The target was an S-protein homolog from the IRL clade.

Target sequence: MIVFVSFDKGTFAFESREDFSINPKVHVVITNGLDAPTTSKNITVHCKSKDDDLGFHTLMFGESWDFTFRPLVFPRWQETLFFCSFTWPKDPLLHYLDVYNQKKDECIECLWKITSKGGCKYNSNLKKYDVCVPWKSVQVVGANNSSKI

Starting binder sequence: MDKSDELYQEYLQAQDEIFMDYYFEAREEANDGDLYDEEKDNEVIAQAFAYAANNEEFRKEMEELEKKLKEAEKQ

Predicted starting complex, target first:
Amino acid sequence: MIVFVSFDKGTFAFESREDFSINPKVHVVITNGLDAPTTSKNITVHCKSKDDDLGFHTLMFGESWDFTFRPLVFPRWQETLFFCSFTWPKDPLLHYLDVYNQKKDECIECLWKITSKGGCKYNSNLKKYDVCVPWKSVQVVGANNSSKI
Amino acid sequence: MDKSDELYQEYLQAQDEIFMDYYFEAREEANDGDLYDEEKDNEVIAQAFAYAANNEEFRKEMEELEKKLKEAEKQ
Repeated sequence: MIVFVSFDKGTFAFESREDFSINPKVHVVITNGLDAPTTSKNITVHCKSKDDDLGFHTLMFGESWDFTFRPLVFPRWQETLFFCSFTWPKDPLLHYLDVYNQKKDECIECLWKITSKGGCKYNSNLKKYDVCVPWKSVQVVGANNSSKI
Repeated sequence: MDKSDELYQEYLQAQDEIFMDYYFEAREEANDGDLYDEEKDNEVIAQAFAYAANNEEFRKEMEELEKKLKEAEKQ
């Protein structure tokens, strides 16, 4: 509840409207760019934030999956993070990448191409996927049992 | 995709779900003020993976997967 004190002629109402501004929607697009030397591979993507589980999505080479959200209005207390896993057949590793982190990302259209080494984000100025990062984490599933592969 | 590949994908997805739950929980605990950085994030990831790997439900699933894979290889 906003209490108006008339000595400053509605200043509080004006400032209250500024406090309720809404961040623009962010659009994240994830494209399978996993082009193996001999065969293209399907990739399975699982993205989650603190409040949302976006489920598992399997993409053929060149196929895309996307989602939208509004980043948190008060990021100092809590920041929006979408953390995703990437897996593909015949590979025993879980690969993880942040596809959006409110403290680091300023994109409104956040376009990712996934490769075997990590993800490349689209640079709209150069019209290229040239902002590449390595996997944030790679987890060996059943590390003590890897010889069974 | 053959049967052993399908079973392995189920295992990966189960571990991923358990790991992600632990990761977000641990990240929330570690994100106290402005001290959160990449080195701390890597530590949280490693901690969450260790917790997921020691989860009894996960260990049981791993044992069941190993049994199914051995059975599939005999055929």

All structures and outcomes described here were computational predictions, and none came from a laboratory measurement.

## Design 1: Glu17

Replacing the binder's Glu17 with Gly was predicted to be damaging, so the starting sequence remained the current lead. Glu17, in helix 1, had rested against the target's Phe56, whereas Gly made no lasting contact. Glycine has no side chain to cover an aromatic ring and tends to destabilize helices, and either property could have mattered.

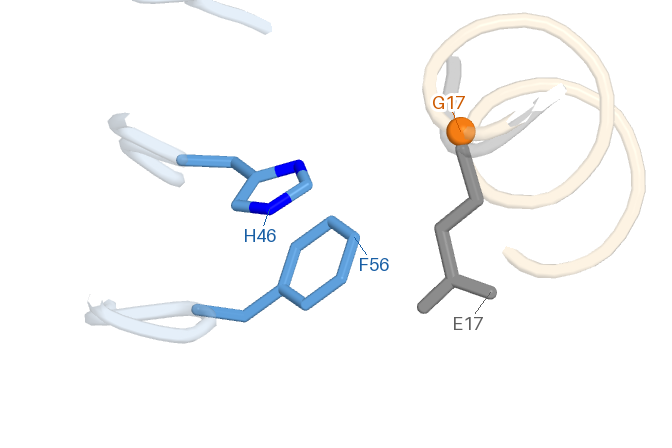
Glu17 to Gly near the target's His46 and Phe56, with the old side chain in gray, the new one in orange and target residues in blue. Dashes in these pictures mark polar contacts in a single prediction; the text goes by what most predictions agree on, which may be fewer bonds.

## Design 2: Asp16

Asp16 to Ser gave a poorer predicted binder. From helix 1, Asp16 had formed hydrogen bonds with the target's His46, Ser85 and Tyr96, all on strands. The shorter Ser kept only the bond to Ser85, so in this setting it probably left the polar patch less well satisfied.

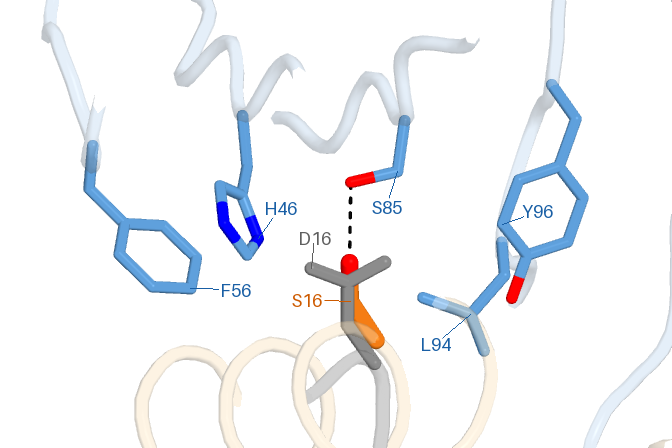
Asp16 to Ser, with the target's His46, Phe56, Ser85, Leu94 and Tyr96.

## Design 3: Met20

The predicted effect of Met20 to Phe was negative. The binder's Met20 had lain against the target's His46, Lys48, Phe83, Cys84, Ser85 and Tyr96. Phe reached all but Ser85, while elsewhere on helix 1, Leu12 and Gln15 lost the target's Val141 and Phe24 lost its Phe83. A rigid ring may have fitted here only at its neighbours' expense.

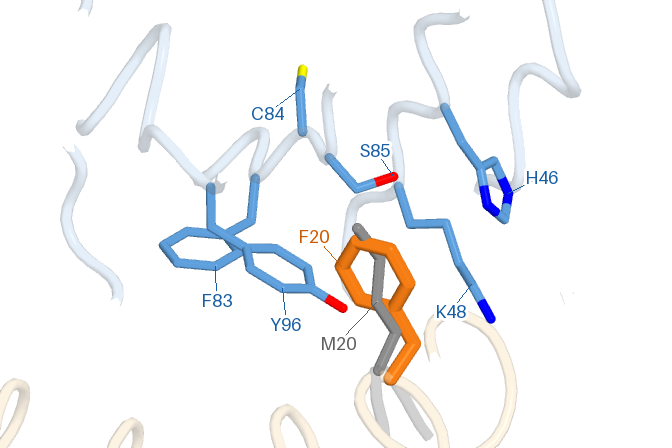
Met20 to Phe among the target's His46, Lys48, Phe83, Cys84, Ser85 and Tyr96.

## Design 4: Glu28, Leu35 and Asp41

Together, Glu28 to Asp, Leu35 to Glu and Asp41 to Glu were predicted to be advantageous, and this design became the current lead. Asp28 preserved the salt bridge to the target's Lys50, and Glu35, in a binder loop, grazed its Lys103. In helix 2, position 41 gave up a salt bridge to the target's Lys136 but also escaped the like charge of its Asp98. The binder's Asp32 gained a salt bridge to Lys103. Better charge matching was a plausible cause, although no replacement was tested alone.

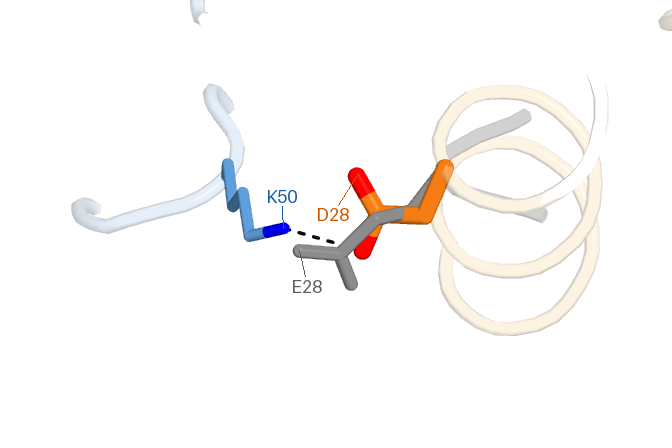
Glu28 to Asp beside the target's Lys50.

## Design 5: Leu12, Asp34 and Glu73

Leu12 to His, Asp34 to Glu and Glu73 to Phe made a poorer predicted binder than the current lead. His12 pressed against the target's Thr87 and Leu94, which Leu12 had only brushed, while Glu34 and Phe73 had no stable partners. The binder shifted, losing the hydrogen bond from its Tyr8 to the target's Pro92 and the salt bridge from its Asp32 to Lys103. A polar ring may have suited this largely nonpolar patch less well than leucine.

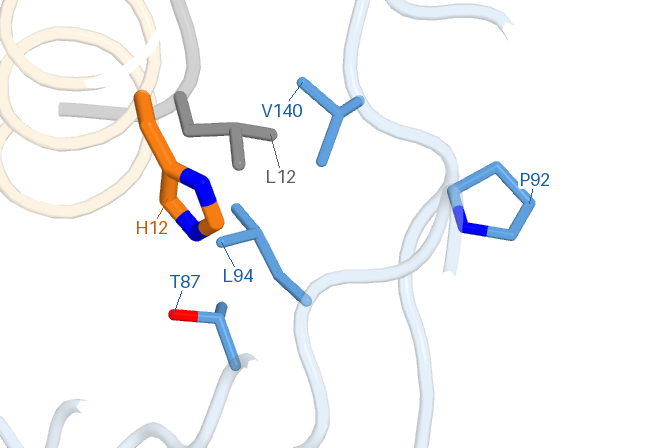
Leu12 to His, with the target's Thr87, Pro92, Leu94 and Val140.

## Design 6: Tyr8, Gln15 and Phe58

The combination of Tyr8 to Asn, Gln15 to Leu and Phe58 to Met was predicted to be deleterious. Tyr8 and Gln15 had hydrogen-bonded to the target's backbone at Pro92 and Val141, respectively, and Phe58 in helix 3 had leaned on Val141. In the shifted complex, Asn8 and Met58 held no contacts, and Leu15, whose side chain cannot form hydrogen bonds, met the target's Leu94 instead. Any of these losses could have loosened the hold on the target's loops.

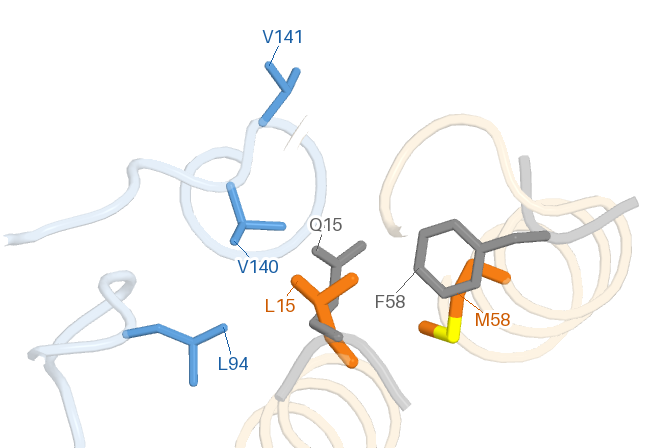
Gln15 to Leu and Phe58 to Met near the target's Leu94, Val140 and Val141.

## Design 7: Tyr8, Asp16 and Tyr23

Tyr8 to Phe, Asp16 to Leu and Tyr23 to Asn were predicted to be severely damaging. The binder could no longer be placed reliably on the target, so its new contacts were unknown. The replacements removed the hydroxyl near the target's Pro92, the carboxylate bonded to its His46 and Ser85, and the ring covering its Leu81 and Phe83. Their separate contributions could not be distinguished.

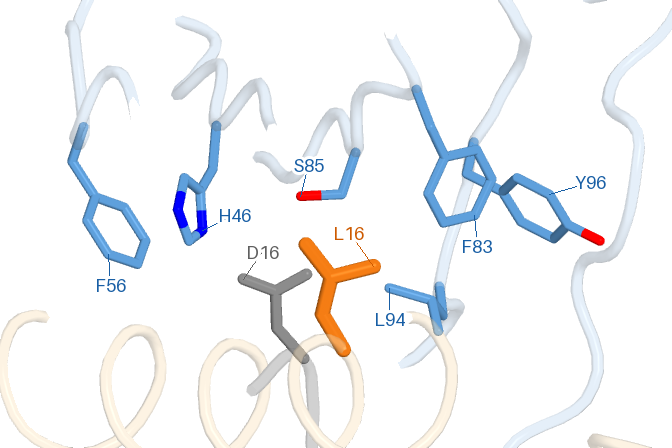
Asp16 to Leu, with the target's His46, Phe56, Phe83, Ser85, Leu94 and Tyr96.

## Design 8: Gly33

Gly33 to Met produced a much poorer predicted binder. Gly33, in the loop after helix 1, had made a backbone hydrogen bond with the target's Lys103. Met made no lasting contact, and as the binder moved, its Phe19 lost the target's Phe83 and its Tyr23 lost Leu81. Glycine permits backbone angles that are unfavorable for other residues, and this loop may have needed that freedom.

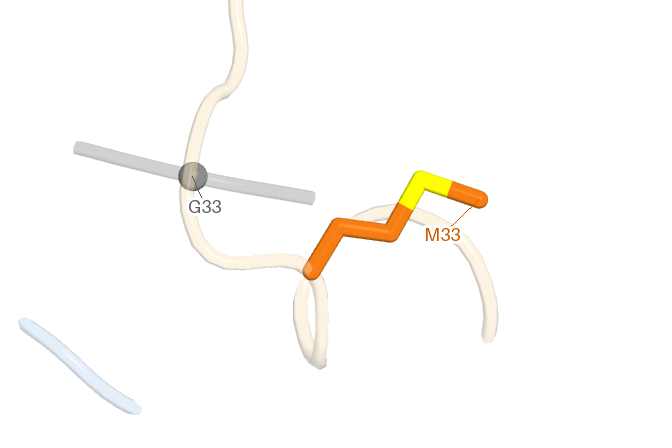
Gly33 to Met, with the old binder overlaid on the new pose and no target residue close enough to be drawn.

## Design 9: Asp21, Phe49 and Glu73

Asp21 to Phe, Phe49 to Trp and Glu73 to Gln were predicted to be neutral, and the current lead was kept. Phe21 only skimmed the target's Lys48, with which Asp21 had formed a salt bridge. In helix 2, Trp49 met the target's Leu94 in place of Gln139 and Val141, while position 73 stayed out of contact. The binder's Asp16 regained its hydrogen bond to the target's Tyr96, so gains and losses may have balanced.

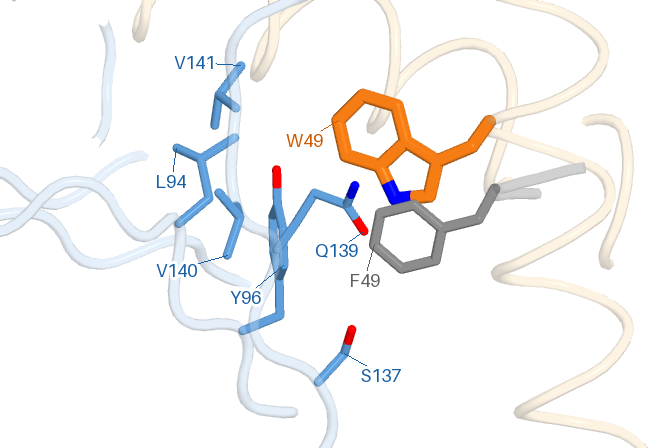
Phe49 to Trp, with the target's Leu94, Tyr96, Ser137, Gln139, Val140 and Val141.

## Design 10: Gln13, Arg27 and Phe58

Gln13 to Met, Arg27 to Met and Phe58 to Leu were predicted to be tolerated, with no clear gain, and were not carried forward. Met13 covered the target's Phe56 as Gln13 had. Met27 removed a positive charge near the target's Lys103 and lightly touched its Leu81. The binder shifted, and both Leu58 and Gln15 were left without the target's Val141, which may have offset any relief from repulsion.

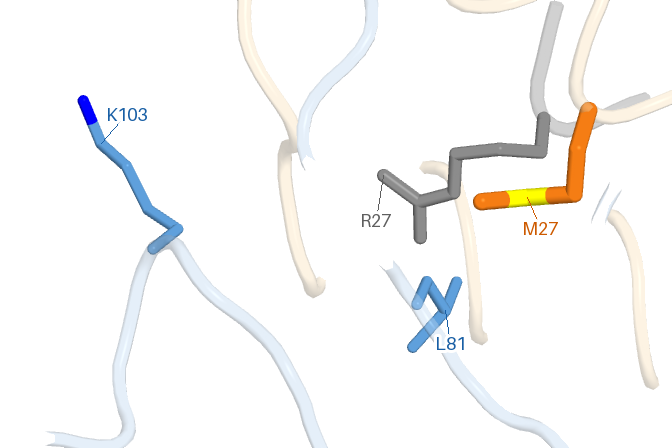
Arg27 to Met near the target's Leu81 and Lys103.

## Design 11: Phe19

Phe19 to Val was predicted to be beneficial, making this design the current lead. The binder's Phe19 had contacted the target's Phe83 and Tyr96, and Val retained only Tyr96. However, hydrogen bonds formed from the binder's Asp16 to Tyr96 and from its Tyr23 to the target's Lys136, although the binder's Tyr36 lost its own bond to that lysine. The smaller side chain may have let helix 1 settle more comfortably against the strands.

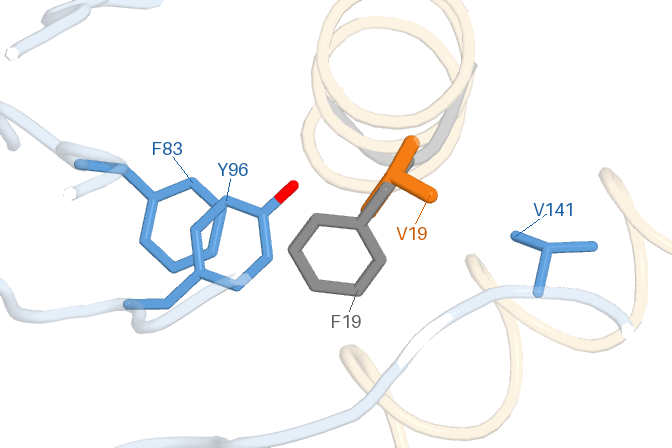
Phe19 to Val, with the target's Phe83, Tyr96 and Val141.

## Design 12: Ser4, Tyr8 and Tyr23

With Ser4 to Lys, Tyr8 to Gln and Tyr23 to Phe, the predicted effect was negative. Position 4 had no regular partner before or after. Gln8 merely grazed the target's loop from Lys90 to Pro92, without the backbone hydrogen bond that Tyr8 had made. Phe23 still covered the target's Leu81 and Phe83 but could not bond to its Lys136. Either tyrosine replacement might have been responsible.

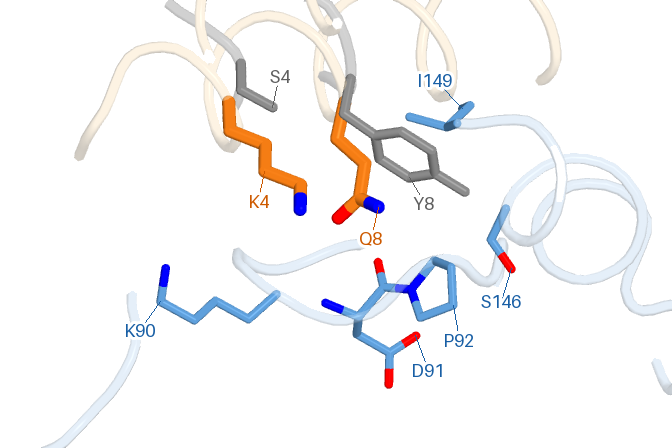
Tyr8 to Gln and Ser4 to Lys, with the target's Lys90, Asp91, Pro92, Ser146 and Ile149.

## Design 13: Met20, Ile45 and Phe58

Met20 to Phe, Ile45 to Val and Phe58 to Arg were predicted to be strongly deleterious. Phe20 reached the same target residues as Met20, but the binder's Phe24 again lost the target's Phe83, as in design 3. Val45, in helix 2, kept the target's Lys136 and exchanged Ser137 for Phe83, and Arg58 lost the hydrophobic contact with its Val141. Crowding at position 20 and a charge at position 58 were both possible causes.

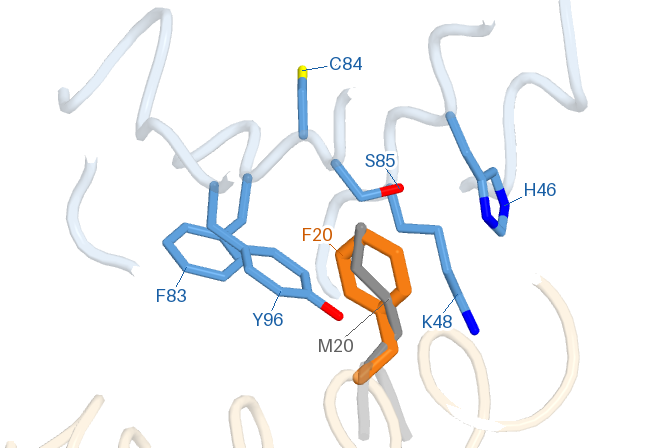
Met20 to Phe beside the target's His46, Lys48, Phe83, Cys84, Ser85 and Tyr96.

## Design 14: Tyr23

Tyr23 to Phe alone gave a far poorer predicted binder. The ring stayed on the target's Leu81 and Phe83, but the hydrogen bond to its Lys136 disappeared with the hydroxyl. The binder's Gln15 and Gly33 also lost their bonds to the target's Val141 and Lys103, respectively. The hydroxyl therefore seemed to matter beyond its immediate surroundings.

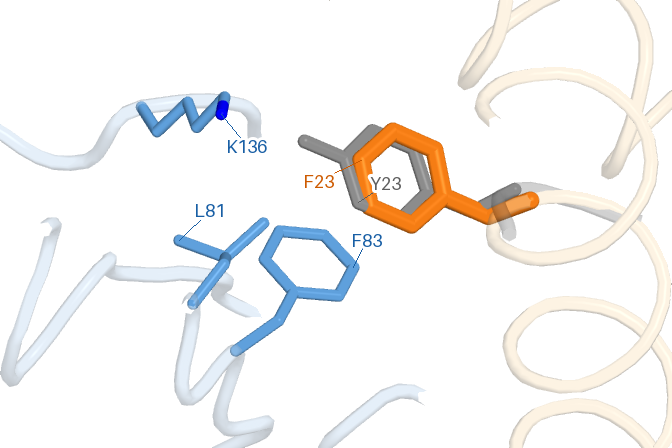
Tyr23 to Phe, with the target's Leu81, Phe83 and Lys136.

## Design 15: Asp5, Asp16 and Met20

Asp5 to Glu, Asp16 to Ser and Met20 to Leu yielded a better predicted binder, which became the current lead. Glu5 dropped the salt bridge to the target's Lys90. Ser16 hydrogen-bonded to the target's His46 and Ser85 and touched Phe56, while Leu20 nestled against its His46, Cys47, Lys48, Phe83 and Tyr96. The binder's Tyr36 took over from Tyr23 in bonding to the target's Lys136.

Ser16 had been unfavorable in design 2, where it did not reach His46. Its new neighbours, Val19 and Leu20, may have positioned it better, or the other replacements may have outweighed its cost.

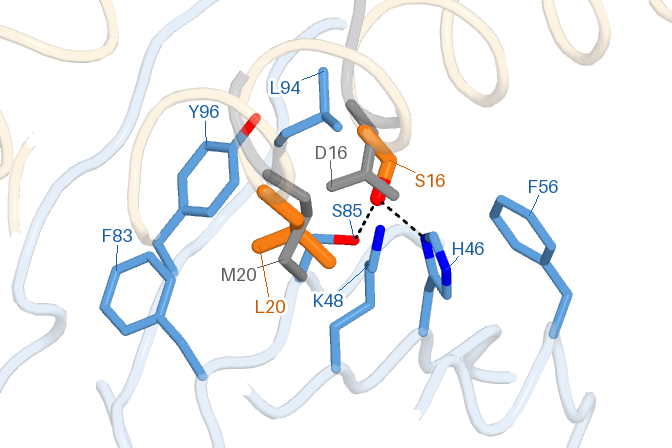
Met20 to Leu and Asp16 to Ser, with the target's His46, Lys48, Phe56, Phe83, Ser85, Leu94 and Tyr96.

## Design 16: Tyr23

On the new current lead, Tyr23 to Phe was again predicted to be highly damaging. Both rings covered the target's Leu81 and Phe83, and this time Tyr23 had no bond to Lys136 to lose. That bond thus could not fully explain the preference for tyrosine. The binder's Asp32 lost its salt bridge to the target's Lys103, but the local contacts offered no clear reason.

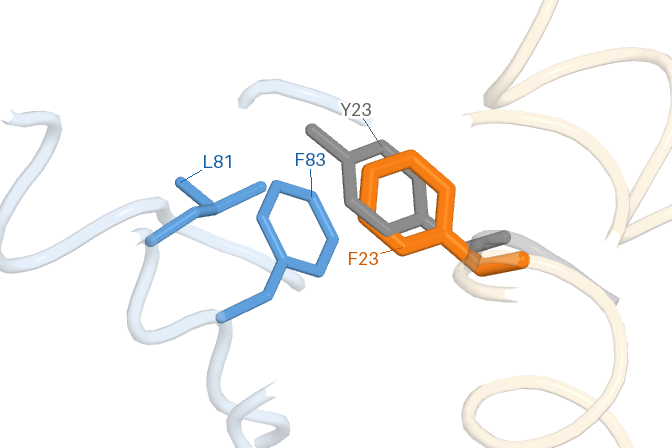
Tyr23 to Phe against the target's Leu81 and Phe83.

## Design 17: Gln9, Tyr23 and Met62

Gln9 to Leu, Tyr23 to Phe and Met62 to Lys had a negative predicted effect. Leu9 made new contacts with the target's Thr87 and Trp88, Phe23 kept its Leu81 and Phe83, and position 62 remained without a partner. The binder shifted, drawing its Leu12 and Gln15 away from the target's Leu94. The setback was smaller than with Phe23 alone, perhaps because Leu9 partly compensated.

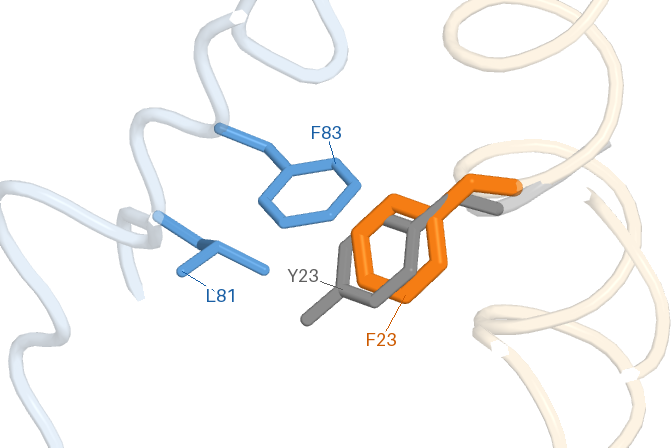
Tyr23 to Phe next to the target's Leu81 and Phe83.

## Design 18: Phe49

Phe49 to Glu was predicted to be deleterious. The binder's Phe49 had spanned the target's Tyr96, Gln139 and Val141, whereas Glu contacted only Tyr96, adding a hydrogen bond to it. The binder moved, and its Gln15 lost the bond to the target's Val141 backbone. The new polar contact apparently could not make up for a broad hydrophobic surface.

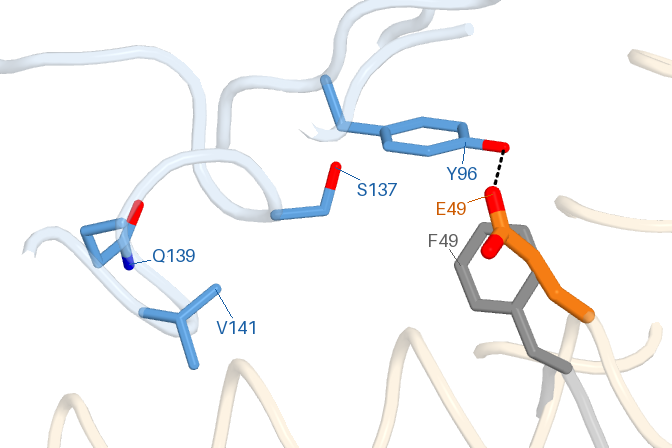
Phe49 to Glu, with the target's Tyr96, Ser137, Gln139 and Val141.

## Design 19: Met62

Met62 to Lys resulted in a much poorer predicted binder. Neither residue at this helix 3 position made lasting contact with the target, yet the binder shifted and its Gln15 let go of the target's Val140 and Val141. Direct contacts did not explain this, although lysine might have disturbed the packing between the binder's own helices.

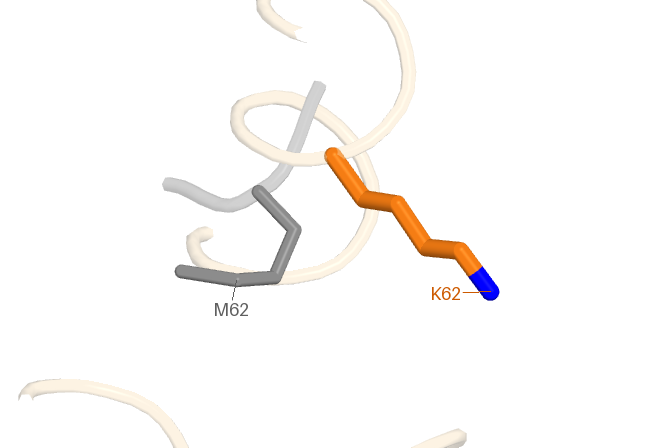
Met62 to Lys, with no target residue near enough to be drawn.

## What the predictions favored

Design 15 was the best overall, a far better predicted binder than the starting sequence, with a confidently modelled interface. It carried Asp5 to Glu, Asp16 to Ser, Phe19 to Val, Met20 to Leu, Glu28 to Asp, Leu35 to Glu and Asp41 to Glu.

Final binder sequence: MDKSEELYQEYLQAQSEIVLDYYFEARDEANDGDEYDEEKENEVIAQAFAYAANNEEFRKEMEELEKKLKEAEKQ

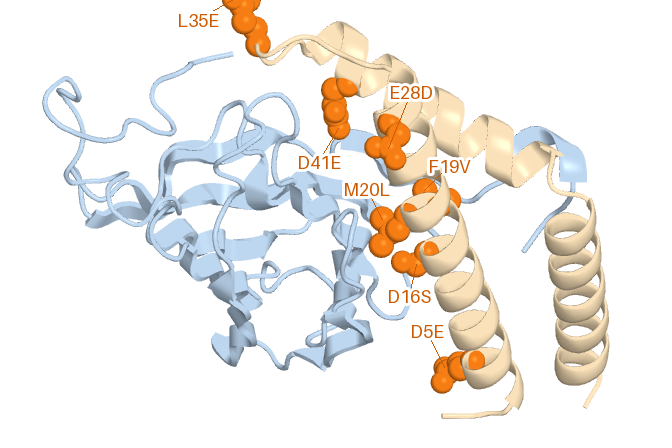
The whole final complex, with the target in pale blue, the binder in pale orange and side chains that differ from the start as orange spheres.

The predictions favored a binder that laid helix 1 across the target's strands. At its center, they favored a small polar residue at binder position 16 for the target's His46 and Ser85, Val at 19 against Tyr96, and an aliphatic residue at 20 among His46, Lys48 and Phe83. Ser16 succeeded only alongside those neighbours. The binder's Tyr23 and Phe24 covered the target's Leu81 and Phe83, and Tyr was preferred to Phe at 23 in every comparison.

Toward one end, the favored designs kept Tyr8 and Gln15 for hydrogen bonds to the target's backbone at Pro92 and Val141, Leu12 against its Leu94, and aromatic residues at 49 and 58 near Val141. Toward the other, the binder's Asp21, Asp28 and Asp32 paired with the target's Lys48, Lys50 and Lys103, respectively, although Asp21 was replaced without net cost in one combination.

The predictions argued against Gly at binder position 17, Phe at 20 or 23, a bulky replacement for Gly33, Glu at 49, and Lys at 62, even though that last position made no steady contact with the target in the best design.